The problem at this site on a Bacteroidota N-acetylglutamate synthase is how to cover a face of β-strands on which greasy side chains lie among polar and charged ones. A helical binder has to bury the former while leaving the latter a partner or access to water. Here an 80-residue minibinder is edited toward that end. Nothing below has been measured; every structure and every effect is a prediction.

Target sequence: MNLDQKKFVTSENKNGLSSDETYFQYFQEGTTITGKYKGGSIVKGLIIGKQIEDTNKIELLYQCLTTNGELKAGKSKGIIEKLPNGKLKLKFDWNWLNGDLSGGKSEYIEID

Starting binder: NKEEEEKVWQMFVQIFLRNPQQLQALQKKLKAKAKTKKQKKETEEEIIAVGEKRNAQLARLMIKEAAKLKAKRAAAAASQ

Computed backbone of the complex, before any changes:
């Protein structure tokens, strides 16, 4: 499973900033992942991370500029899941690395 | 090995965390000088552009380091 050139939207993120208006695009070279996102409360977000070799496990670092001008950084650990329709789902445990250090669970569904 | 790979990842985490700190300092400096709506928007765009440049630089380092670790594993396997 590989994230290169794949796009996602948030399907669940109760305590986070991303929503069903937040769009993600990933790129992947070998095990190294990069990405970007925007929409909803996010003016611009940037992602860097890795896939654990020969697994469906990923670790991401993200930073973003919010619509109220705040610069936030966080991390996610999770998995890539293949749905019956052939699309991917991402499932994470995430937390902020600055500010109140809160976290939660989130899910993202691949889109066209 | 996995312990070495984790140490390398933690190094990248520390490098990554410097970006938002540096961007916050730059944002404060530029906001103090921005007086018009146009200048405030240009401040936002510059923050984004600097962040993008820093993220790309870190990505290149990660790709290079991953290739080094892969070569080390291949060399170790061949010597057994």
């Amino acid at each position: 499973m590989n994230l290169d050139q794949k796009k996602f939207v948030t399907s669940e993120n109760k305590n986070g900033l991303s929503s069903d208006e937040t769009y993600f695009q990933y790129f992947q070279e070998g095990t190294t992942i990069t990405g970007k996102y925007k929409g909803g409360s996010i003016v611009k977000g940037l992602i860097i991370g890795k896939q654990i070799e020969d697994t469906n496990k990923i670790e991401l670092l993200y930073q973003c500029l919010t619509t109220n001008g705040e610069l936030k950084a966080g991390k996610s650990k999770g998995i890539i899941e293949k749905l019956p329709n052939g699309k991917l789902k991402l499932k994470f445990d995430w937390n902020w690395l600055n500010g109140d250090l809160s976290g939660g669970k989130s899910e993202y569904i691949e889109i066209d | 090995n996995k312990e070495e790979e984790e140490k390398v990842w933690q190094m990248f985490v520390q490098i990554f965390l410097r970006n938002p700190q540096q961007l916050q300092a730059l944002q404060k400096k530029l906001k103090a000088k921005a007086k018009t709506k146009k200048q405030k928007k240009e401040t936002e765009e510059e923050i984004i552009a600097v962040g993008e440049k820093r993220n790309a630089q870190l990505a290149r380092l990660m790709i290079k380091e991953a290739a080094k670790l892969k070569a080390k594993r291949a060399a170790a396997a061949a010597s057994q």

The binder lays two helices across the strands. Each variant is made from, and compared with, the working design, which is the best so far. Edits always refer to the binder, and target residues are identified as such.

The first variant is L23S/M62T. L23, in helix 1, grazes target Q63 and L71, while M62, in helix 2, rests on target T32, I48 and G49. With both edits in place, the binder is predicted to underperform the starting design by a wide margin. No reliable bound structure emerges. Two hydrophobic side chains have become small and polar, which may cost too much burial, but their shares cannot be separated.

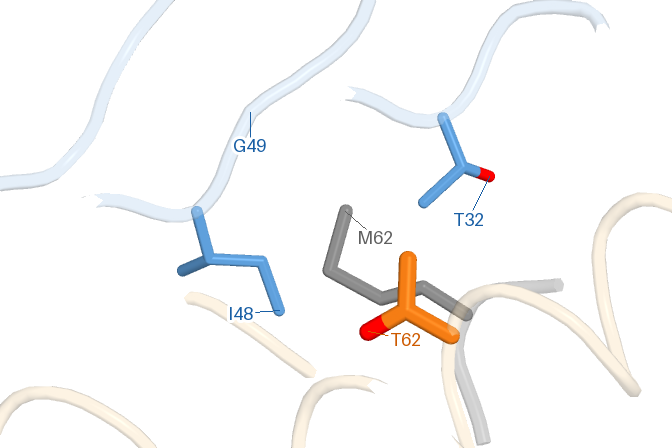
M62T is shown with target T32, I48 and G49, with the old side chain in gray, the new one in orange and target residues in blue. Dashes in these pictures mark polar contacts in a single prediction; a bond that most other predictions lack is treated as absent in the text.

I48F/L58T alters helix 2, where binder I48 lies against target K44 and L65, and L58 against target I48. Next to the working design, this variant is predicted to bind far worse. Its placement is uncertain, so any reason is tentative: the ring may fit poorly, or threonine may cover too little of the target's isoleucine.

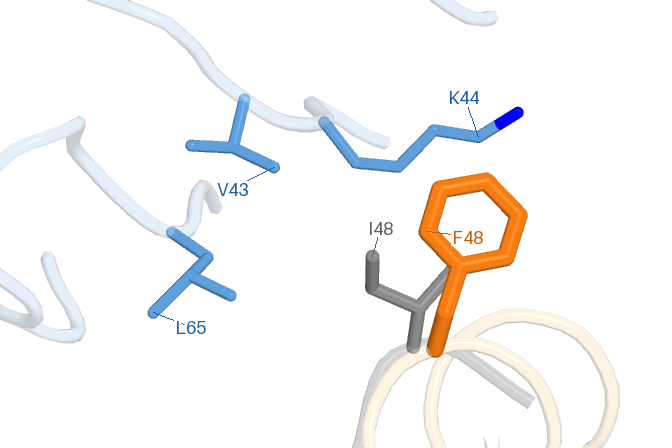
I48F, laid onto the earlier design's pose, is shown with target V43, K44 and L65.

M62A/K64R shortens the methionine that spans target T32, I48 and G49, and replaces a lysine with no lasting target contact. Modelling suggests poorer binding. A62 only brushes target T32, and R64 finds no partner. Target I48 also loses binder F16 and gains binder N55. Reduced packing may contribute, though neither edit is tested alone.

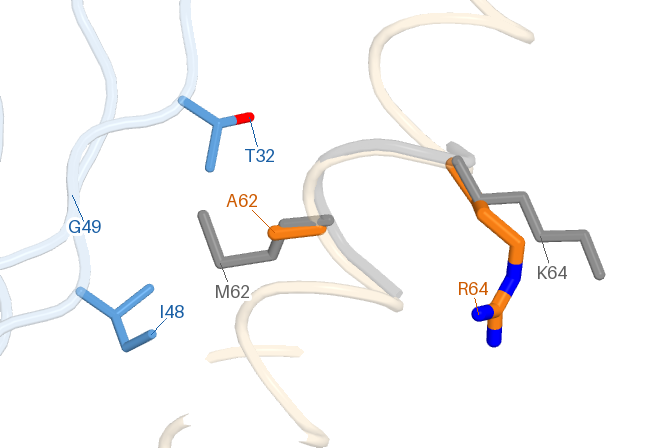
M62A and K64R are shown with target T32, I48 and G49.

Q27A/M62S changes the same methionine along with Q27, which hydrogen-bonds to the backbone of target G69 and leans on target L71. The result is likely a poorer binder than the working design. A27 gives up the hydrogen bond and hardly reaches target L71. S62 makes a hydrogen bond to target T32, and binder F12 and L23 add some packing, but these gains apparently fall short of the losses.

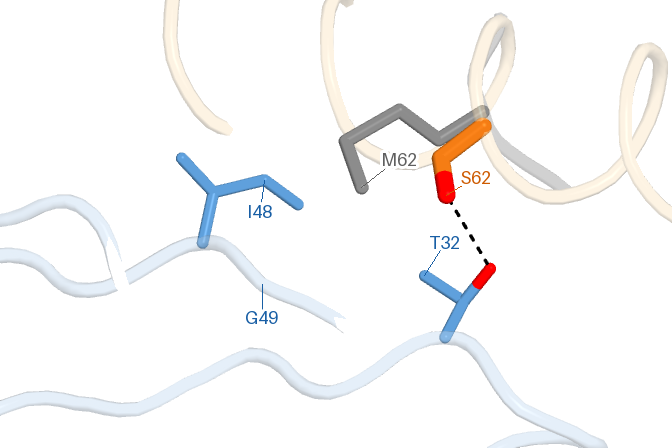
M62S is shown with target T32, I48 and G49.

F12I/K31L edits two helix 1 residues on the margins: F12 has no steady contact, and K31 just skims target G69. As long as this pair is included, the binder is expected to outbind the working design. I12 lightly touches target L61, L31 makes no steady contact, binder F16 leaves target I48, and binder E5 nears the like charge of target E53. These contacts do not explain the gain. The variant becomes the working design.

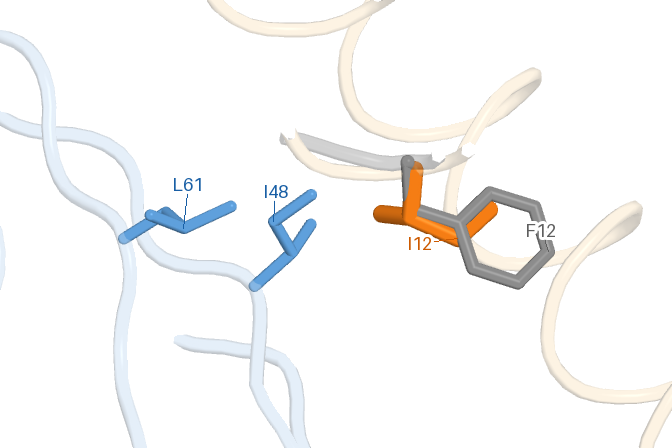
F12I is shown with target I48 and L61.

Q24E/M62A again removes the methionine from target T32, I48 and G49, this time with Q24, which touches target L71 and hydrogen-bonds to its backbone. The predicted binding outlook is neutral. E24 loses that bond and A62 barely reaches target T32, while binder W9 and N55 pick up target I48. That substitute cover may compensate. Methionine is evidently dispensable in this context, but the edits are not kept.

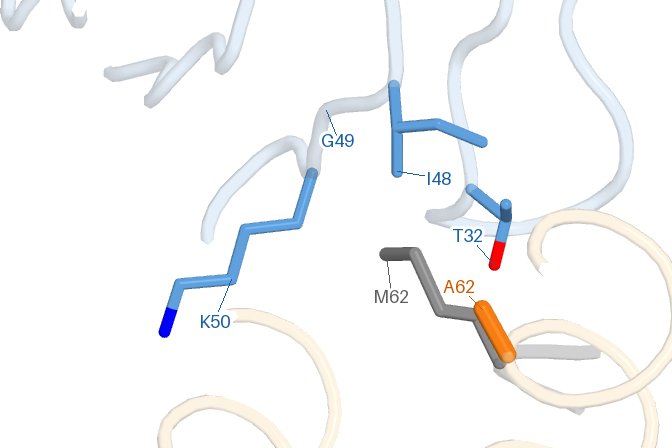
M62A is shown with target T32, I48, G49 and K50.

I47V/G51A makes two small changes in helix 2, where I47 meets target L71 and G51 lies just within reach of target L46 and Q63. With these in place, the binder is predicted to roughly match the working design, which is retained. V47 still meets target L71, and A51 makes the same faint contacts as glycine. Both positions seem to tolerate a difference of one carbon.

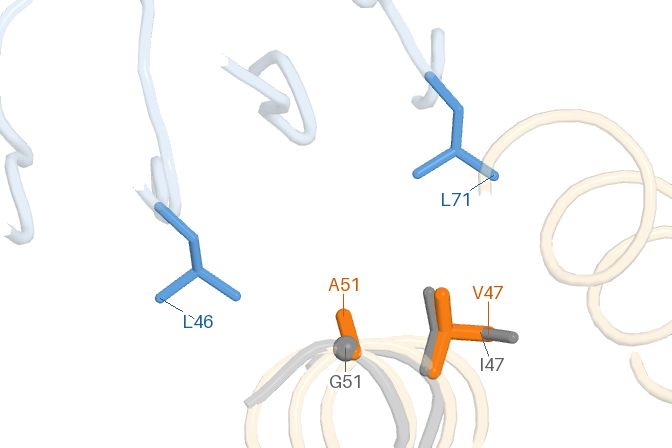
I47V and G51A are shown with target L46 and L71.

In V13A/L23V, the old V13 sits on target L61 and the old L23 grazes target Q63 and L71. Next to the working design, the variant is expected to bind much worse. A13 almost loses target L61. V23 presses on target L71, but binder Q24 loses its backbone hydrogen bond there, Q27 loses its packing, and F16 trades target A73 for target I48. The new contact may come at the price of unseating helix 1.

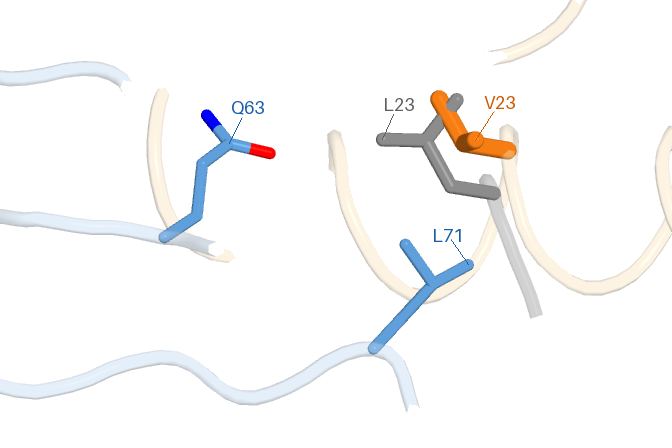
L23V is shown with target Q63 and L71.

I48V/A59P trims binder I48, the partner of target K44 and L65, and replaces A59, which lies lightly against target T32, T34 and I48. Modelling points to far poorer binding, and no dependable complex is obtained. Proline lacks the amide hydrogen that a helix needs and may distort helix 2, so the valine cannot be judged separately.

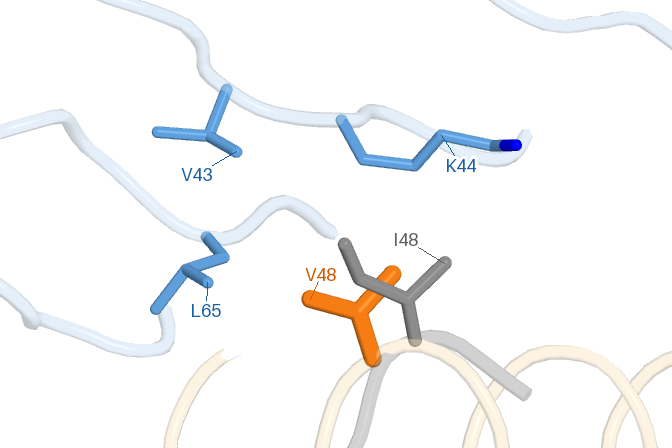
I48V is shown with target V43, K44 and L65.

L23I/I48Q returns to the leucine near target Q63 and L71 and the isoleucine on target K44 and L65. This is likely a much poorer binder than the working design, again without a trustworthy placement. Glutamine would put a polar amide beside a target leucine, and β-branched isoleucine suits a helix less well than leucine does. Either could be responsible.

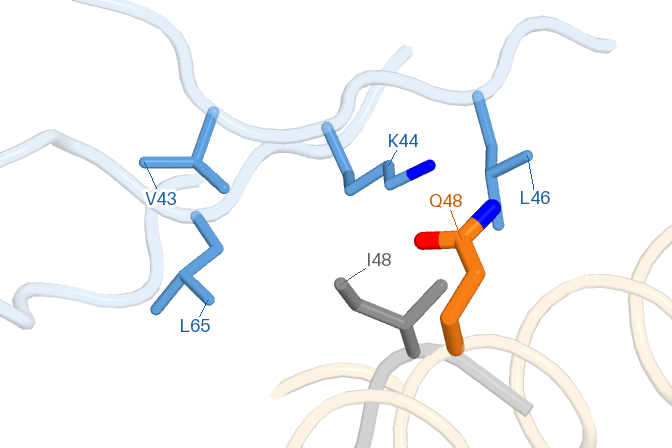
I48Q is shown with target V43, K44, L46 and L65.

F16L/L58I replaces a ring that spreads over target L61, Y62, Q63 and A73, and the leucine on target I48. As long as both edits are present, the binder is predicted to fall far behind the working design. L16 keeps only target L61. I58 still meets target I48, and binder E52 loses its packing against target K44. Uncompensated loss of the ring's coverage, or branching at position 58, could account for the drop.

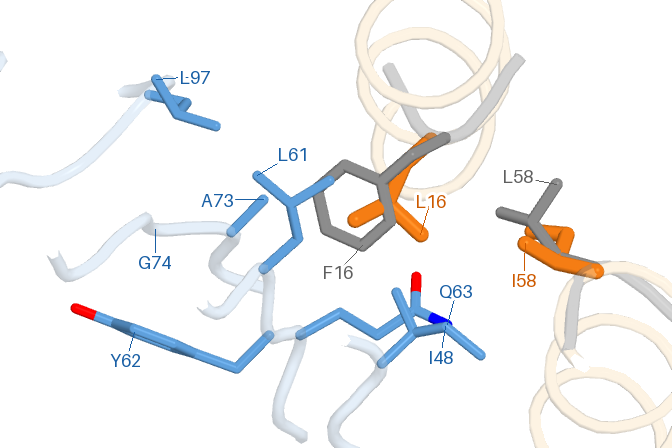
F16L and L58I are shown with target I48, L61, Y62, Q63, A73 and L97.

N55L/R73E changes two polar partners. N55 lies on target L46 and hydrogen-bonds to the backbone of target I47, while R73 forms a salt bridge with target E53. The predicted outlook for binding is strongly negative. L55 touches target L46 and Q63 but offers no side-chain hydrogen bond, and E73 has no steady contact. Hydrophobic contact apparently cannot make up for losing both polar links.

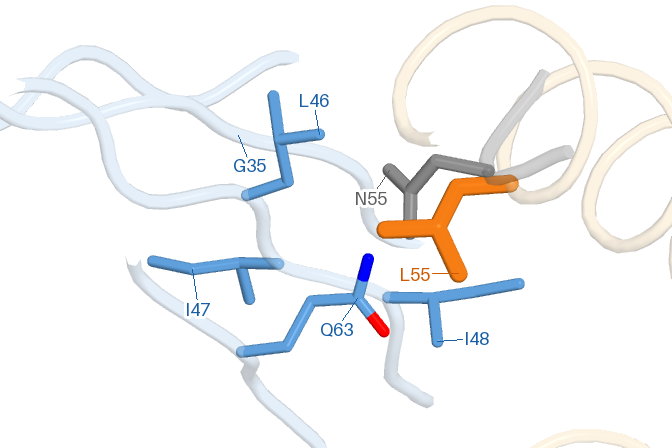
N55L is shown with target L46, I47, I48 and Q63.

W9S/F16A replaces two aromatic residues. W9 covers target G49, K50, E59 and L61 and hydrogen-bonds to that glutamate, and F16 covers target L61, Y62, Q63 and A73. With these edits, the binder is predicted to underperform the working design badly. S9 makes only a hydrogen bond to target K50, A16 scarcely reaches target L61, and binder V13 loses hold of it too. The likely cause is the loss of so much buried surface around one leucine.

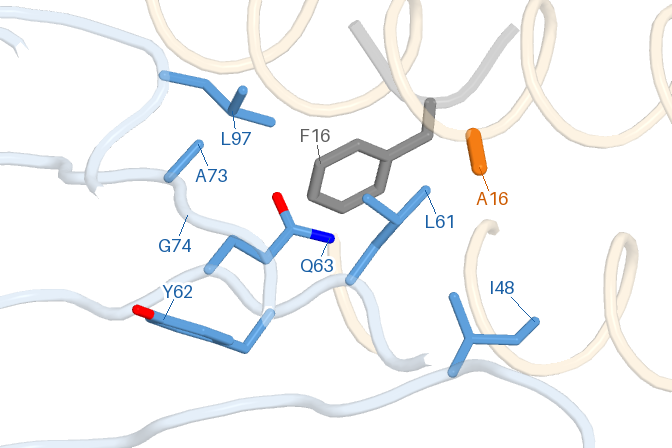
F16A is shown with target I48, L61, Y62, Q63, A73 and L97.

F16L/P20V again replaces the ring over target L61, Y62, Q63 and A73, now together with P20, which sits on target A73. Next to the working design, this variant is predicted to bind better, and it takes over that role. L16 makes only light contacts, but V20 settles on target Q63 and L71, and binder N55 gains a hydrogen bond to target Q63. Valine also restores a backbone amide hydrogen to helix 1. Since F16L fared badly beside L58I, its effect appears to depend on its partner, with V20 plausibly making up for the missing ring.

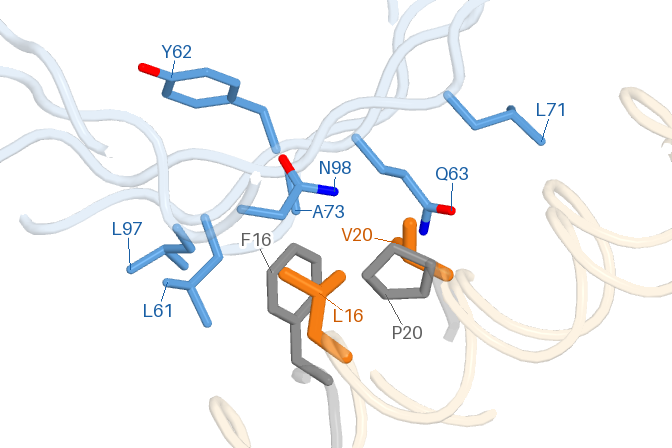
F16L and P20V are shown with target L61, Y62, Q63, L71, A73 and L97.

L58Y/I63F puts rings in place of L58, on target I48, and I63, on target E29 and T32. Modelling suggests much poorer binding. Y58 keeps its contact, but F63 loses target T32, binder N55 loses its bond to target Q63, and binder E6 approaches the like charge of target E59. The added bulk may shift the binder on the strands.

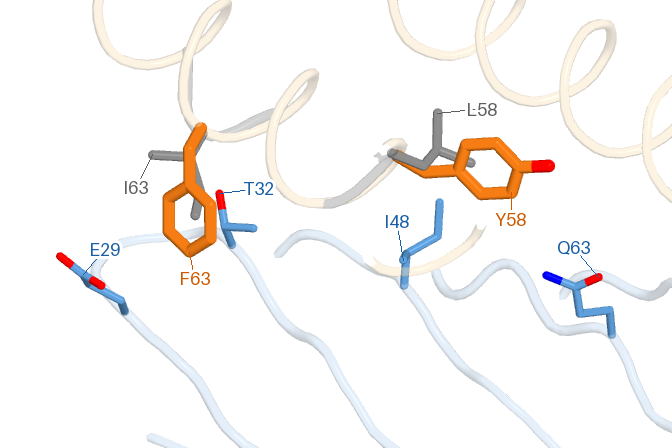
L58Y and I63F are shown with target E29, T32, I48 and Q63.

T36G/I63R changes a loop threonine with no steady target contact and the isoleucine on target E29 and T32. The result is likely on par with the working design and is not carried forward. G36 remains out of contact, while R63 keeps target T32 and forms a salt bridge with target E29. Such a bridge may do little more than repay the cost of shedding water.

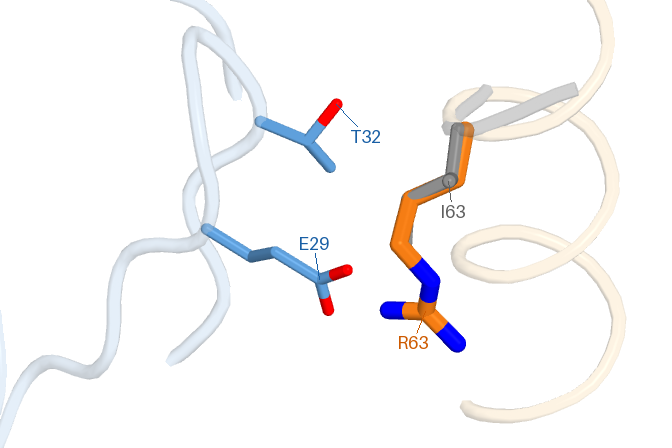
I63R is shown with target E29 and T32.

The best design overall carries F12I/F16L/P20V/K31L and is predicted, with a confidently modelled interface, to bind far better than the start.

Final binder: NKEEEEKVWQMIVQILLRNVQQLQALQKKLLAKAKTKKQKKETEEEIIAVGEKRNAQLARLMIKEAAKLKAKRAAAAASQ

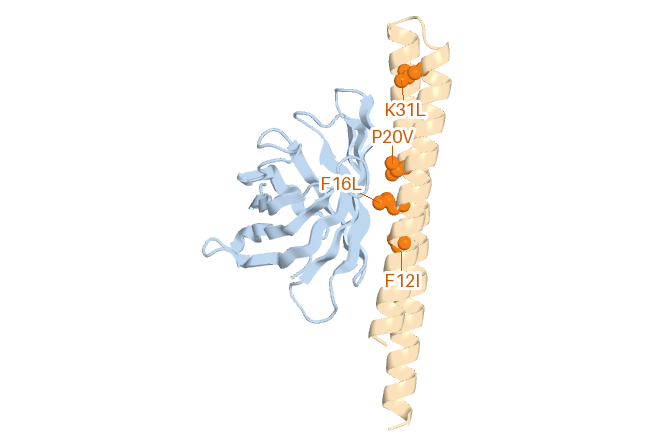
The whole final complex is shown with the target in pale blue, the binder in pale orange and the side chains that differ from the start as orange spheres.

The predictions favor hydrophobic cover along the target's strands: binder W9 and V13 over target L61, V20 over target Q63 and L71, binder I48 over target K44 and L65, and L58 over target I48. They also favor keeping polar partners, with binder Q27 and N55 bonded to the target backbone, and E52 and R73 paired with target K44 and E53. Leucine serves at position 16 when valine occupies position 20. There is some latitude at binder positions 24, 47, 51 and 63, and at 62 depending on context.

The changes to avoid are stripping both aromatics from positions 9 and 16, putting proline into helix 2, and replacing binder L23, I48 or L58, since every variant that does so is predicted to bind far worse. Because the edits come in pairs, these cautions apply most firmly to the combinations tried.